# Nanobody changes against an LSM domain-containing protein

The target is an LSM domain-containing protein from Cytophagales: MGKRLIRIRATELLNNWTSETANRLINAEVNVVFLDGRTLHGRLLNVQNFELSVRDNVGHGHLVPIQTVDEVILDEKAPF

The starting nanobody, numbered sequentially along its chain: QVQLVESGGGSVQAGGSLRLSCAASGNINGNFVFGWFRQGPGKEREGVASIWPADGRTYYTDSVKGRFTISQDNAKNTIYLQMNSLKPEDTAMYFCAGREIRPNGGIYTIDNTYWGRGTQVTVSS

The two are predicted to dock like this:
């Protein structure tokens, strides 16, 4: 099947954080888009206390303050 | 090194107001996100409000939206939390935190976090 991209604005992430949203996003592969347009690709481990915890593809952890984030894009890759 | 000193805590009745101050000093020329956190009796510490002075963006936890306002005075290196319509559930030790951000490959990540000692807020029925 094809790829599905889901865009979640930083304000929506904070305002609408529910168990359903957490289940959808936790451990998902995401692109974190910063306000200047740059991106961090990795696995979203947690969103807590105005911070995103992201593990990149080489295993390094990153703590990202939500204020620097424009949106989070859920990167659901299709098997092909 | 960075020092953060909170003040303005105290006891008030429900419906009352308090203003907390967080004075920052030391090597504070970097890019910082400041925030207020609280820890109530038998609870985990939680984020209350956060501000990034570089662009003024603020965020609030849902339980305080519309009642609390975070603000800054860069001339005094002070971050404020105006707390209105206080409820007994707001009773907690309130901490100021400064999260230093450094670019790493063009992304913004937290490099260091500095904590104040806290100021007690008690709201009675």
């Amino acid at each position: 099947m094809g790829k599905r991209l889901i865009r979640i604005r930083a304000t929506e992430l904070l305002n609408n954080w529910t168990s359903e949203t957490a289940n959808r996003l936790i451990n998902a592969e995401v692109n974190v888009v910063f306000l200047d347009g740059r991106t961090l690709h990795g696995r979203l481990l947690n969103v807590q206390n105005f911070e995103l915890s992201v593990r990149d593809n080489v295993g390094h952890g990153h703590l990202v303050p939500i204020q620097t984030v424009d949106e989070v894009i859920l990167d659901e890759k299709a098997p092909f | 090194q960075v020092q953060l000193v909170e003040s303005g805590g105290g006891s008030v009745q429900a419906g009352g107001s308090l203003r907390l101050s967080c004075a920052a000093s030391g090597n504070i020329n970097g890019n910082f996100v400041f925030g207020w956190f609280r820890q109530g009796p038998g609870k985990e510490r939680e984020g209350v409000a956060s501000i990034w002075p570089a662009d003024g963006r603020t965020y609030y936890t849902d339980s305080v939206k519309g009642r609390f306002t975070i603000s800054q005075d860069n001339a005094k290196n002070t971050i404020y939390l105006q707390m209105n319509s206080l409820k007994p559930e707001d009773t907690a030790m309130y901490f100021c935190a400064g999260r230093e951000i450094r670019p790493n490959g063009g992304i913004y990540t937290i490099d260091n976090t500095y904590w104040g000692r806290g100021t007690q807020v008690t709201v009675s029925s």

All structures and outcomes here are computed predictions, and real binding may differ.

## Candidate 1

Q: What follows from changing the binder's tyrosine 59 to glycine and isoleucine 110 to alanine?

A: Together they are predicted to be neutral, and the parent stays. In CDR2, Tyr59 lies against the target's Thr11, Leu14, Phe50, Ile66 and Gln67, a patch that glycine only grazes. In CDR3, Ala110 loses packing on target Glu51 and Leu63 but keeps the backbone hydrogen bond to Leu63, which needs no large side chain. The contacts do not explain why shedding so much packing costs so little.

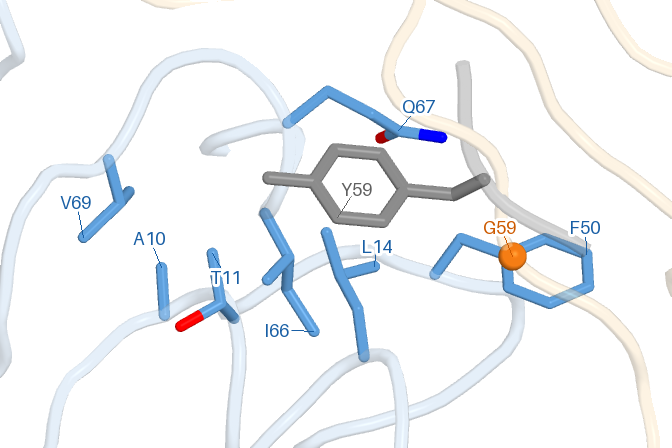
Tyrosine 59 to glycine near target Leu14, Phe50 and Gln67, with the old side chain gray, the new orange and target residues blue. Here and below, any dashes link polar atoms that lie close in one sampled model; the discussion ignores those that don't recur across predictions.

## Candidate 2

Q: How does the binder fare with tyrosine 108 to asparagine and threonine 109 to glutamine?

A: It scores far below the parent, with no reliable pose. In the parent's CDR3, Tyr108 rests on the target's Phe34, Asp36 and Thr68, and Thr109 on His62. A small amide may be a poor substitute for the ring, though either change could be responsible.

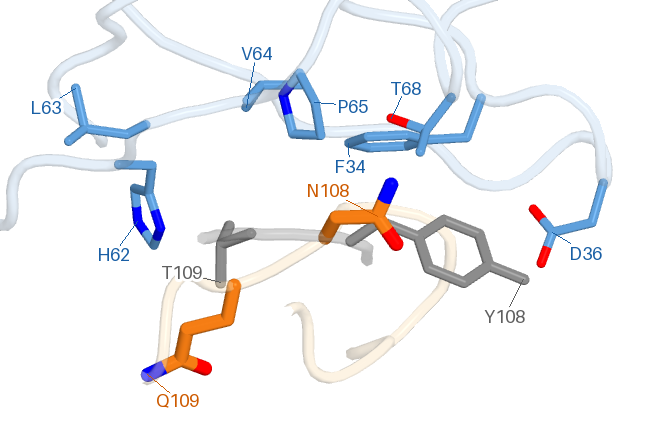
Tyrosine 108 to asparagine and threonine 109 to glutamine, laid onto the parent's pose near target Phe34, Asp36 and His62.

## Candidate 3

Q: What about serine 50 to arginine with glycine 106 to asparagine?

A: This is a far poorer predicted binder, and its placement is uncertain. Ser50 in CDR2 sits against target Phe50 and hydrogen-bonds to Gln67, where arginine may not fit. Gly106 only brushes target Arg38, but may give CDR3 a backbone shape that other residues adopt less easily.

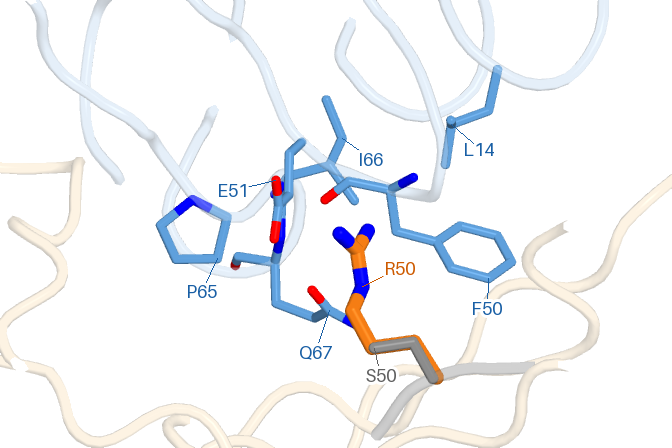
Serine 50 to arginine, laid onto the parent's pose near target Phe50 and Gln67.

## Candidate 4

Q: What does threonine 109 to glutamate do alone?

A: It comes out ahead in the prediction and becomes the parent. Glu109 keeps threonine's packing on the target's His62 and adds a hydrogen bond, plausibly because its longer side chain brings an acceptor within reach of the histidine ring. The binder also gains hydrogen bonds from Arg99 to the target's Asn49 backbone and from the Gly106 backbone to target Arg38.

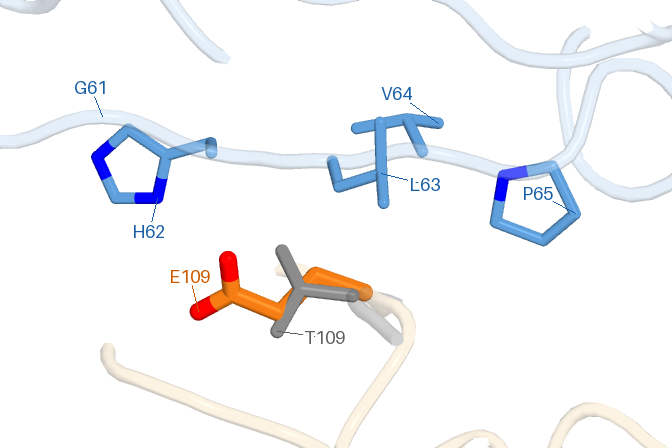
Threonine 109 to glutamate beside target His62 and Leu63.

## Candidate 5

Q: How does tryptophan 52 to phenylalanine compare?

A: It scores below the parent. Trp52 in CDR2 spans the target's Leu35, Gln67 and Thr68, whereas the smaller ring packs only against Gln67. The binder's Arg57 also loses its contacts with target Leu35 and the Val69 backbone, suggesting that tryptophan's breadth helps seat the loop.

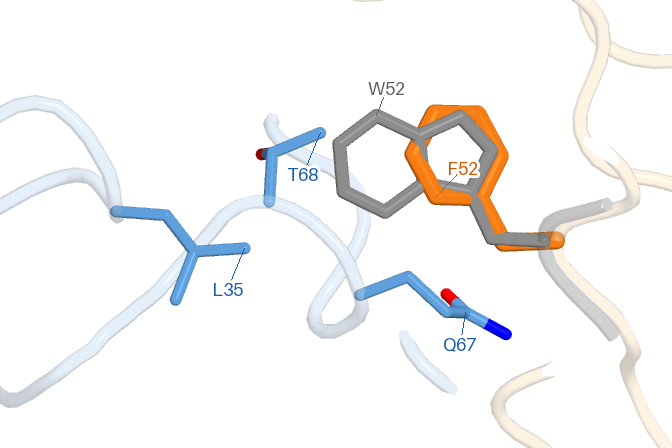
Tryptophan 52 to phenylalanine among target Leu35, Gln67 and Thr68.

## Candidate 6

Q: What is the effect of tyrosine 108 to lysine?

A: It is predicted to be strongly deleterious, leaving no dependable pose. This parent's Tyr108 packs against target Asp36, so a positive charge might seem suitable. However, a flexible chain lacks the ring's flat surface, and target Arg38 nearby may repel it.

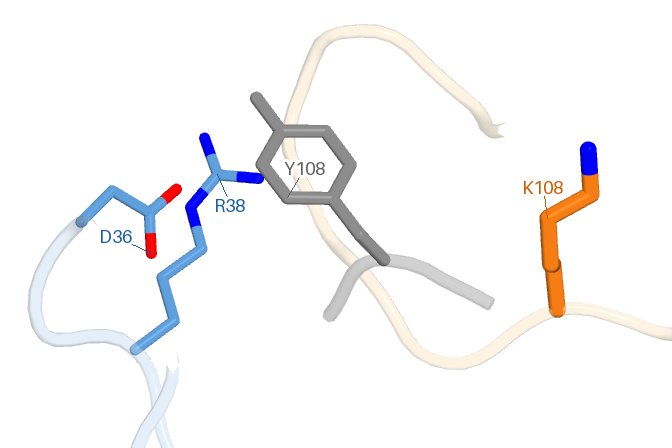
Tyrosine 108 to lysine, laid onto the parent's pose near target Asp36 and Arg38.

## Candidate 7

Q: Where do serine 50 to asparagine and glycine 106 to glutamine leave the binder?

A: It falls far behind in the prediction and cannot be placed with confidence. The parent's Ser50 hydrogen-bonds to target Gln67, and its Gly106 backbone to Arg38. As in candidate 3, both small residues grow, so crowding is plausible but cannot be assigned to either position.

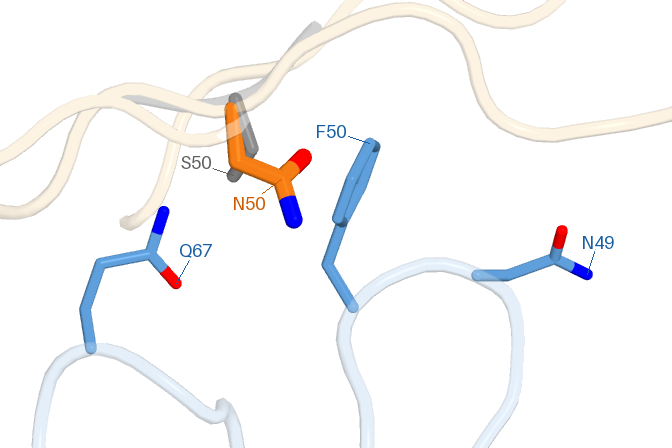
Serine 50 to asparagine, laid onto the parent's pose near target Asn49, Phe50 and Gln67.

## Candidate 8

Q: What happens with tryptophan 52 to glutamine and tyrosine 108 to serine?

A: The pair scores far below the parent, without a trustworthy pose. Both rings give way to smaller polar groups, probably uncovering the target's Leu35, Gln67 and Thr68 on one side and Asp36 on the other. Their separate costs are unknown.

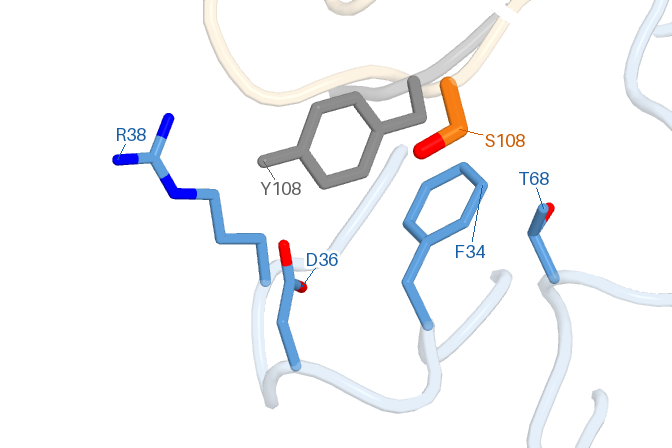
Tyrosine 108 to serine near target Phe34, Asp36 and Thr68.

## Candidate 9

Q: And tyrosine 108 to tryptophan?

A: This scores level with the parent and is not carried forward. Where tyrosine packs on target Asp36, tryptophan covers Phe34, Asp36 and Thr68 and hydrogen-bonds to Asp36. Possibly offsetting this, the binder's Trp52 loses target Leu35 and its Gly106 loses the bond to Arg38. The site appears to accept either aromatic hydrogen-bond donor.

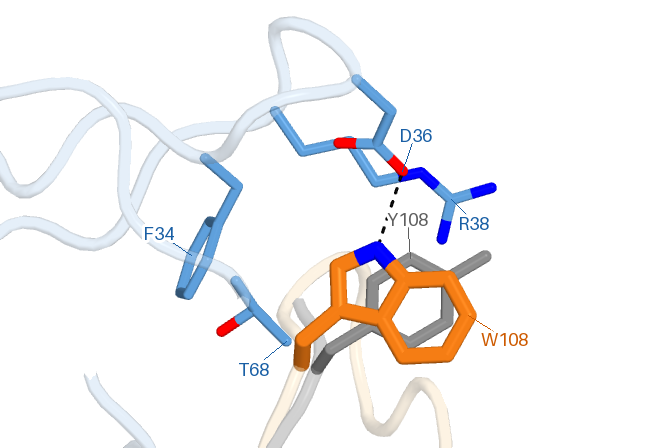
Tyrosine 108 to tryptophan near target Phe34, Asp36 and Thr68.

## Candidate 10

Q: What comes of aspartate 55 to asparagine with proline 103 to leucine?

A: The result is a better predicted binder, and both changes enter the parent. In CDR2, Asp55 grazes the target's Leu35, while uncharged Asn55 lightly touches Gln67 too. In CDR3, Pro103 has no stable contact, but Leu103 packs against target Arg38, whose hydrocarbon stem can suit a nonpolar neighbour. The binder's Tyr108 also gains a hydrogen bond to target Asp36, although Trp52 loses its packing on Leu35. Either change could supply the benefit.

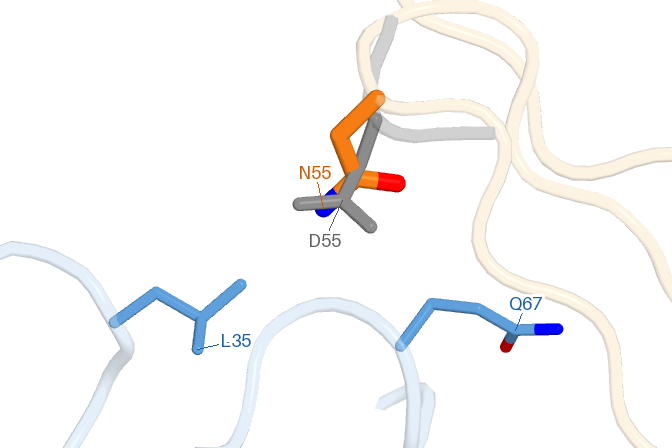
Aspartate 55 to asparagine beside target Leu35 and Gln67.

## Candidate 11

Q: How do arginine 99 to tyrosine and isoleucine 101 to arginine affect the binder?

A: They are predicted to be highly deleterious, and the pose becomes unreliable. The parent's CDR3 has Arg99 in a salt bridge with target Glu51 and Ile101 against Pro65. Tyrosine cannot pair charges, and arginine brings a charge to a nonpolar contact, so both are plausible causes.

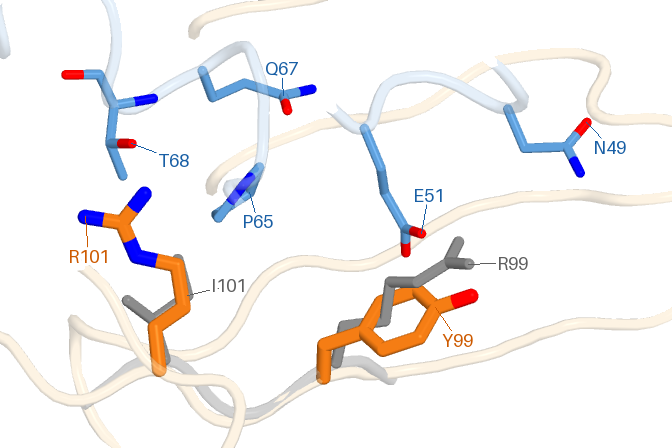
Arginine 99 to tyrosine and isoleucine 101 to arginine, laid onto the parent's pose near target Glu51 and Pro65.

## Candidate 12

Q: What results from valine 33 to threonine with tyrosine 108 to lysine?

A: The candidate scores below the parent. In CDR1, Thr33 skims target Pro65 and Gln67 much as valine does. Lys108 keeps contact with target Thr68 but loses Phe34 and Asp36, including the hydrogen bond. The binder's Leu103 and Ile107 lose their packing as well. Given candidate 6, lysine is the likelier cause, though the drop is smaller here.

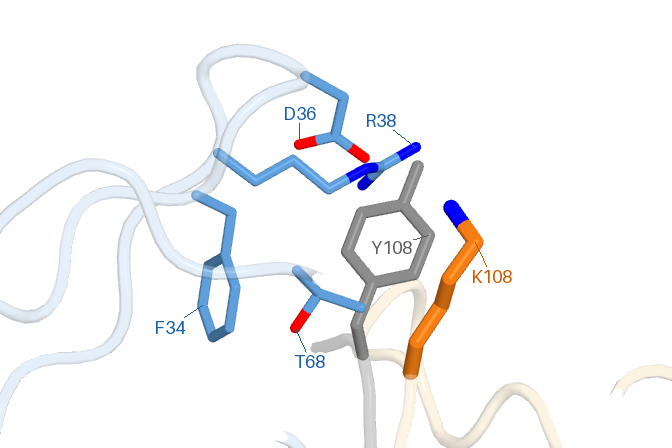
Tyrosine 108 to lysine near target Phe34, Asp36 and Thr68.

## Candidate 13

Q: How do isoleucine 101 to valine and isoleucine 107 to valine fare?

A: They are predicted to be beneficial together, giving a new parent. Each CDR3 side chain loses a carbon yet keeps its partners: target Pro65 for Val101, and Leu40 and His62 for Val107. The binder's Ile110 stops packing on target Glu51. Valine seems large enough for these patches, but the contacts do not account for the gain.

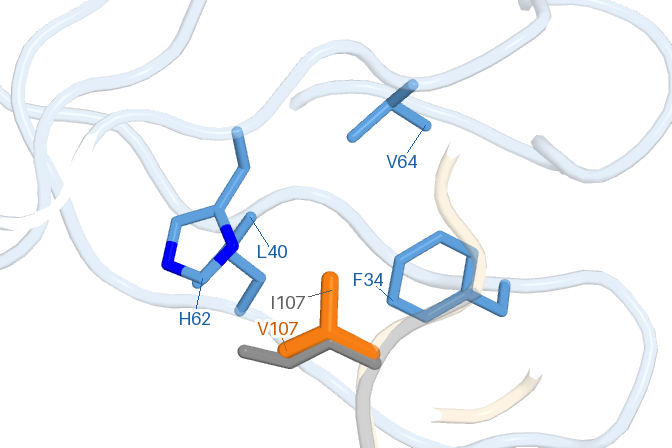
Isoleucine 107 to valine beside target Leu40 and His62.

## Candidate 14

Q: What does glutamate 109 to valine do?

A: It makes a far poorer predicted binder. Glutamate's hydrogen bond to target His62 disappears, and valine only brushes His62, Leu63 and Pro65. New packing by the binder's Val107 on target Phe34 and Ile110 on Glu51 does not compensate. With candidate 4, this suggests that His62 favors a long polar partner over a short branched one.

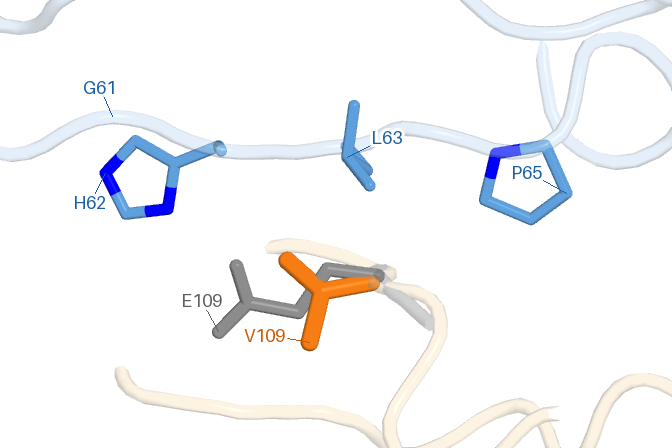
Glutamate 109 to valine near target His62, Leu63 and Pro65.

## Candidate 15

Q: What is the effect of tyrosine 59 to proline?

A: It is predicted to be neutral, so the parent keeps tyrosine. Proline's compact ring loses target Thr11 but still meets Leu14, Phe50, Ile66 and Gln67, and the binder's Arg57 gains a hydrogen bond to the target's Val69 backbone. As candidate 1 suggests, this position does not seem to need an aromatic ring.

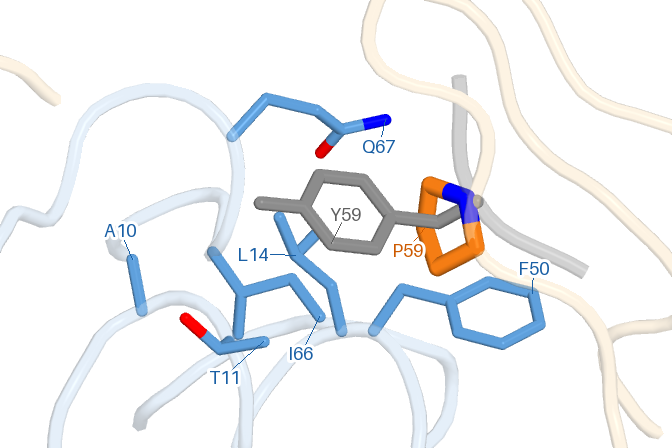
Tyrosine 59 to proline near target Leu14, Phe50, Ile66 and Gln67.

## Candidate 16

Q: What about tyrosine 59 to serine with leucine 103 to phenylalanine?

A: This pair comes out behind in the prediction. Ser59 still touches target Leu14 and Phe50 and hydrogen-bonds to the Leu14 backbone, but loses Thr11, Ile66 and Gln67. Phe103 packs on target Arg38, as leucine does. Since glycine and proline appear tolerated at 59, lost bulk alone is a weak explanation, and the cause remains unresolved.

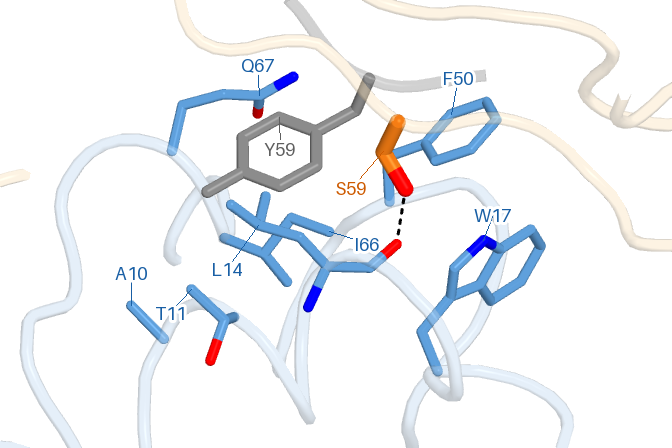
Tyrosine 59 to serine near target Leu14, Phe50 and Ile66.

## What this target wants

Candidate 13 is the best design and scores far above the start. It carries Asn55, Val101, Leu103, Val107 and Glu109, and in its confidently predicted interface Asn55 hydrogen-bonds to the target's Gln67 backbone.

Its sequence is: QVQLVESGGGSVQAGGSLRLSCAASGNINGNFVFGWFRQGPGKEREGVASIWPANGRTYYTDSVKGRFTISQDNAKNTIYLQMNSLKPEDTAMYFCAGREVRLNGGVYEIDNTYWGRGTQVTVSS

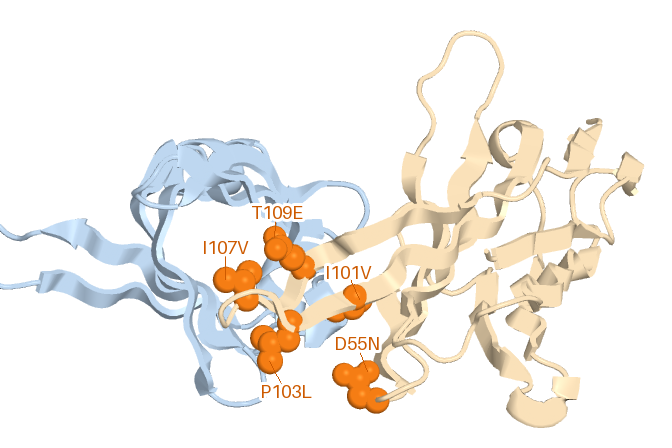
The final complex, with the target pale blue, the binder pale orange and side chains that differ from the start as orange spheres.

The predictions most clearly favor glutamate at binder position 109 for target His62, tryptophan at 52 over Gln67 and Thr68, and tyrosine or tryptophan at 108 over Phe34, Asp36 and Thr68. Position 59 appears more permissive.

Paired changes give less certain support to Arg99 opposite target Glu51, small residues at 50 and 106, an uncharged Asn55, and aliphatic side chains at 101, 103 and 107 against target Pro65, Arg38 and Leu40 respectively. The binder's backbone at 110 bonds to target Leu63 with either side chain tried.

The predictions argue against valine at 109, a smaller ring at 52, lysine or small polar residues at 108, and enlarging 50 and 106 together.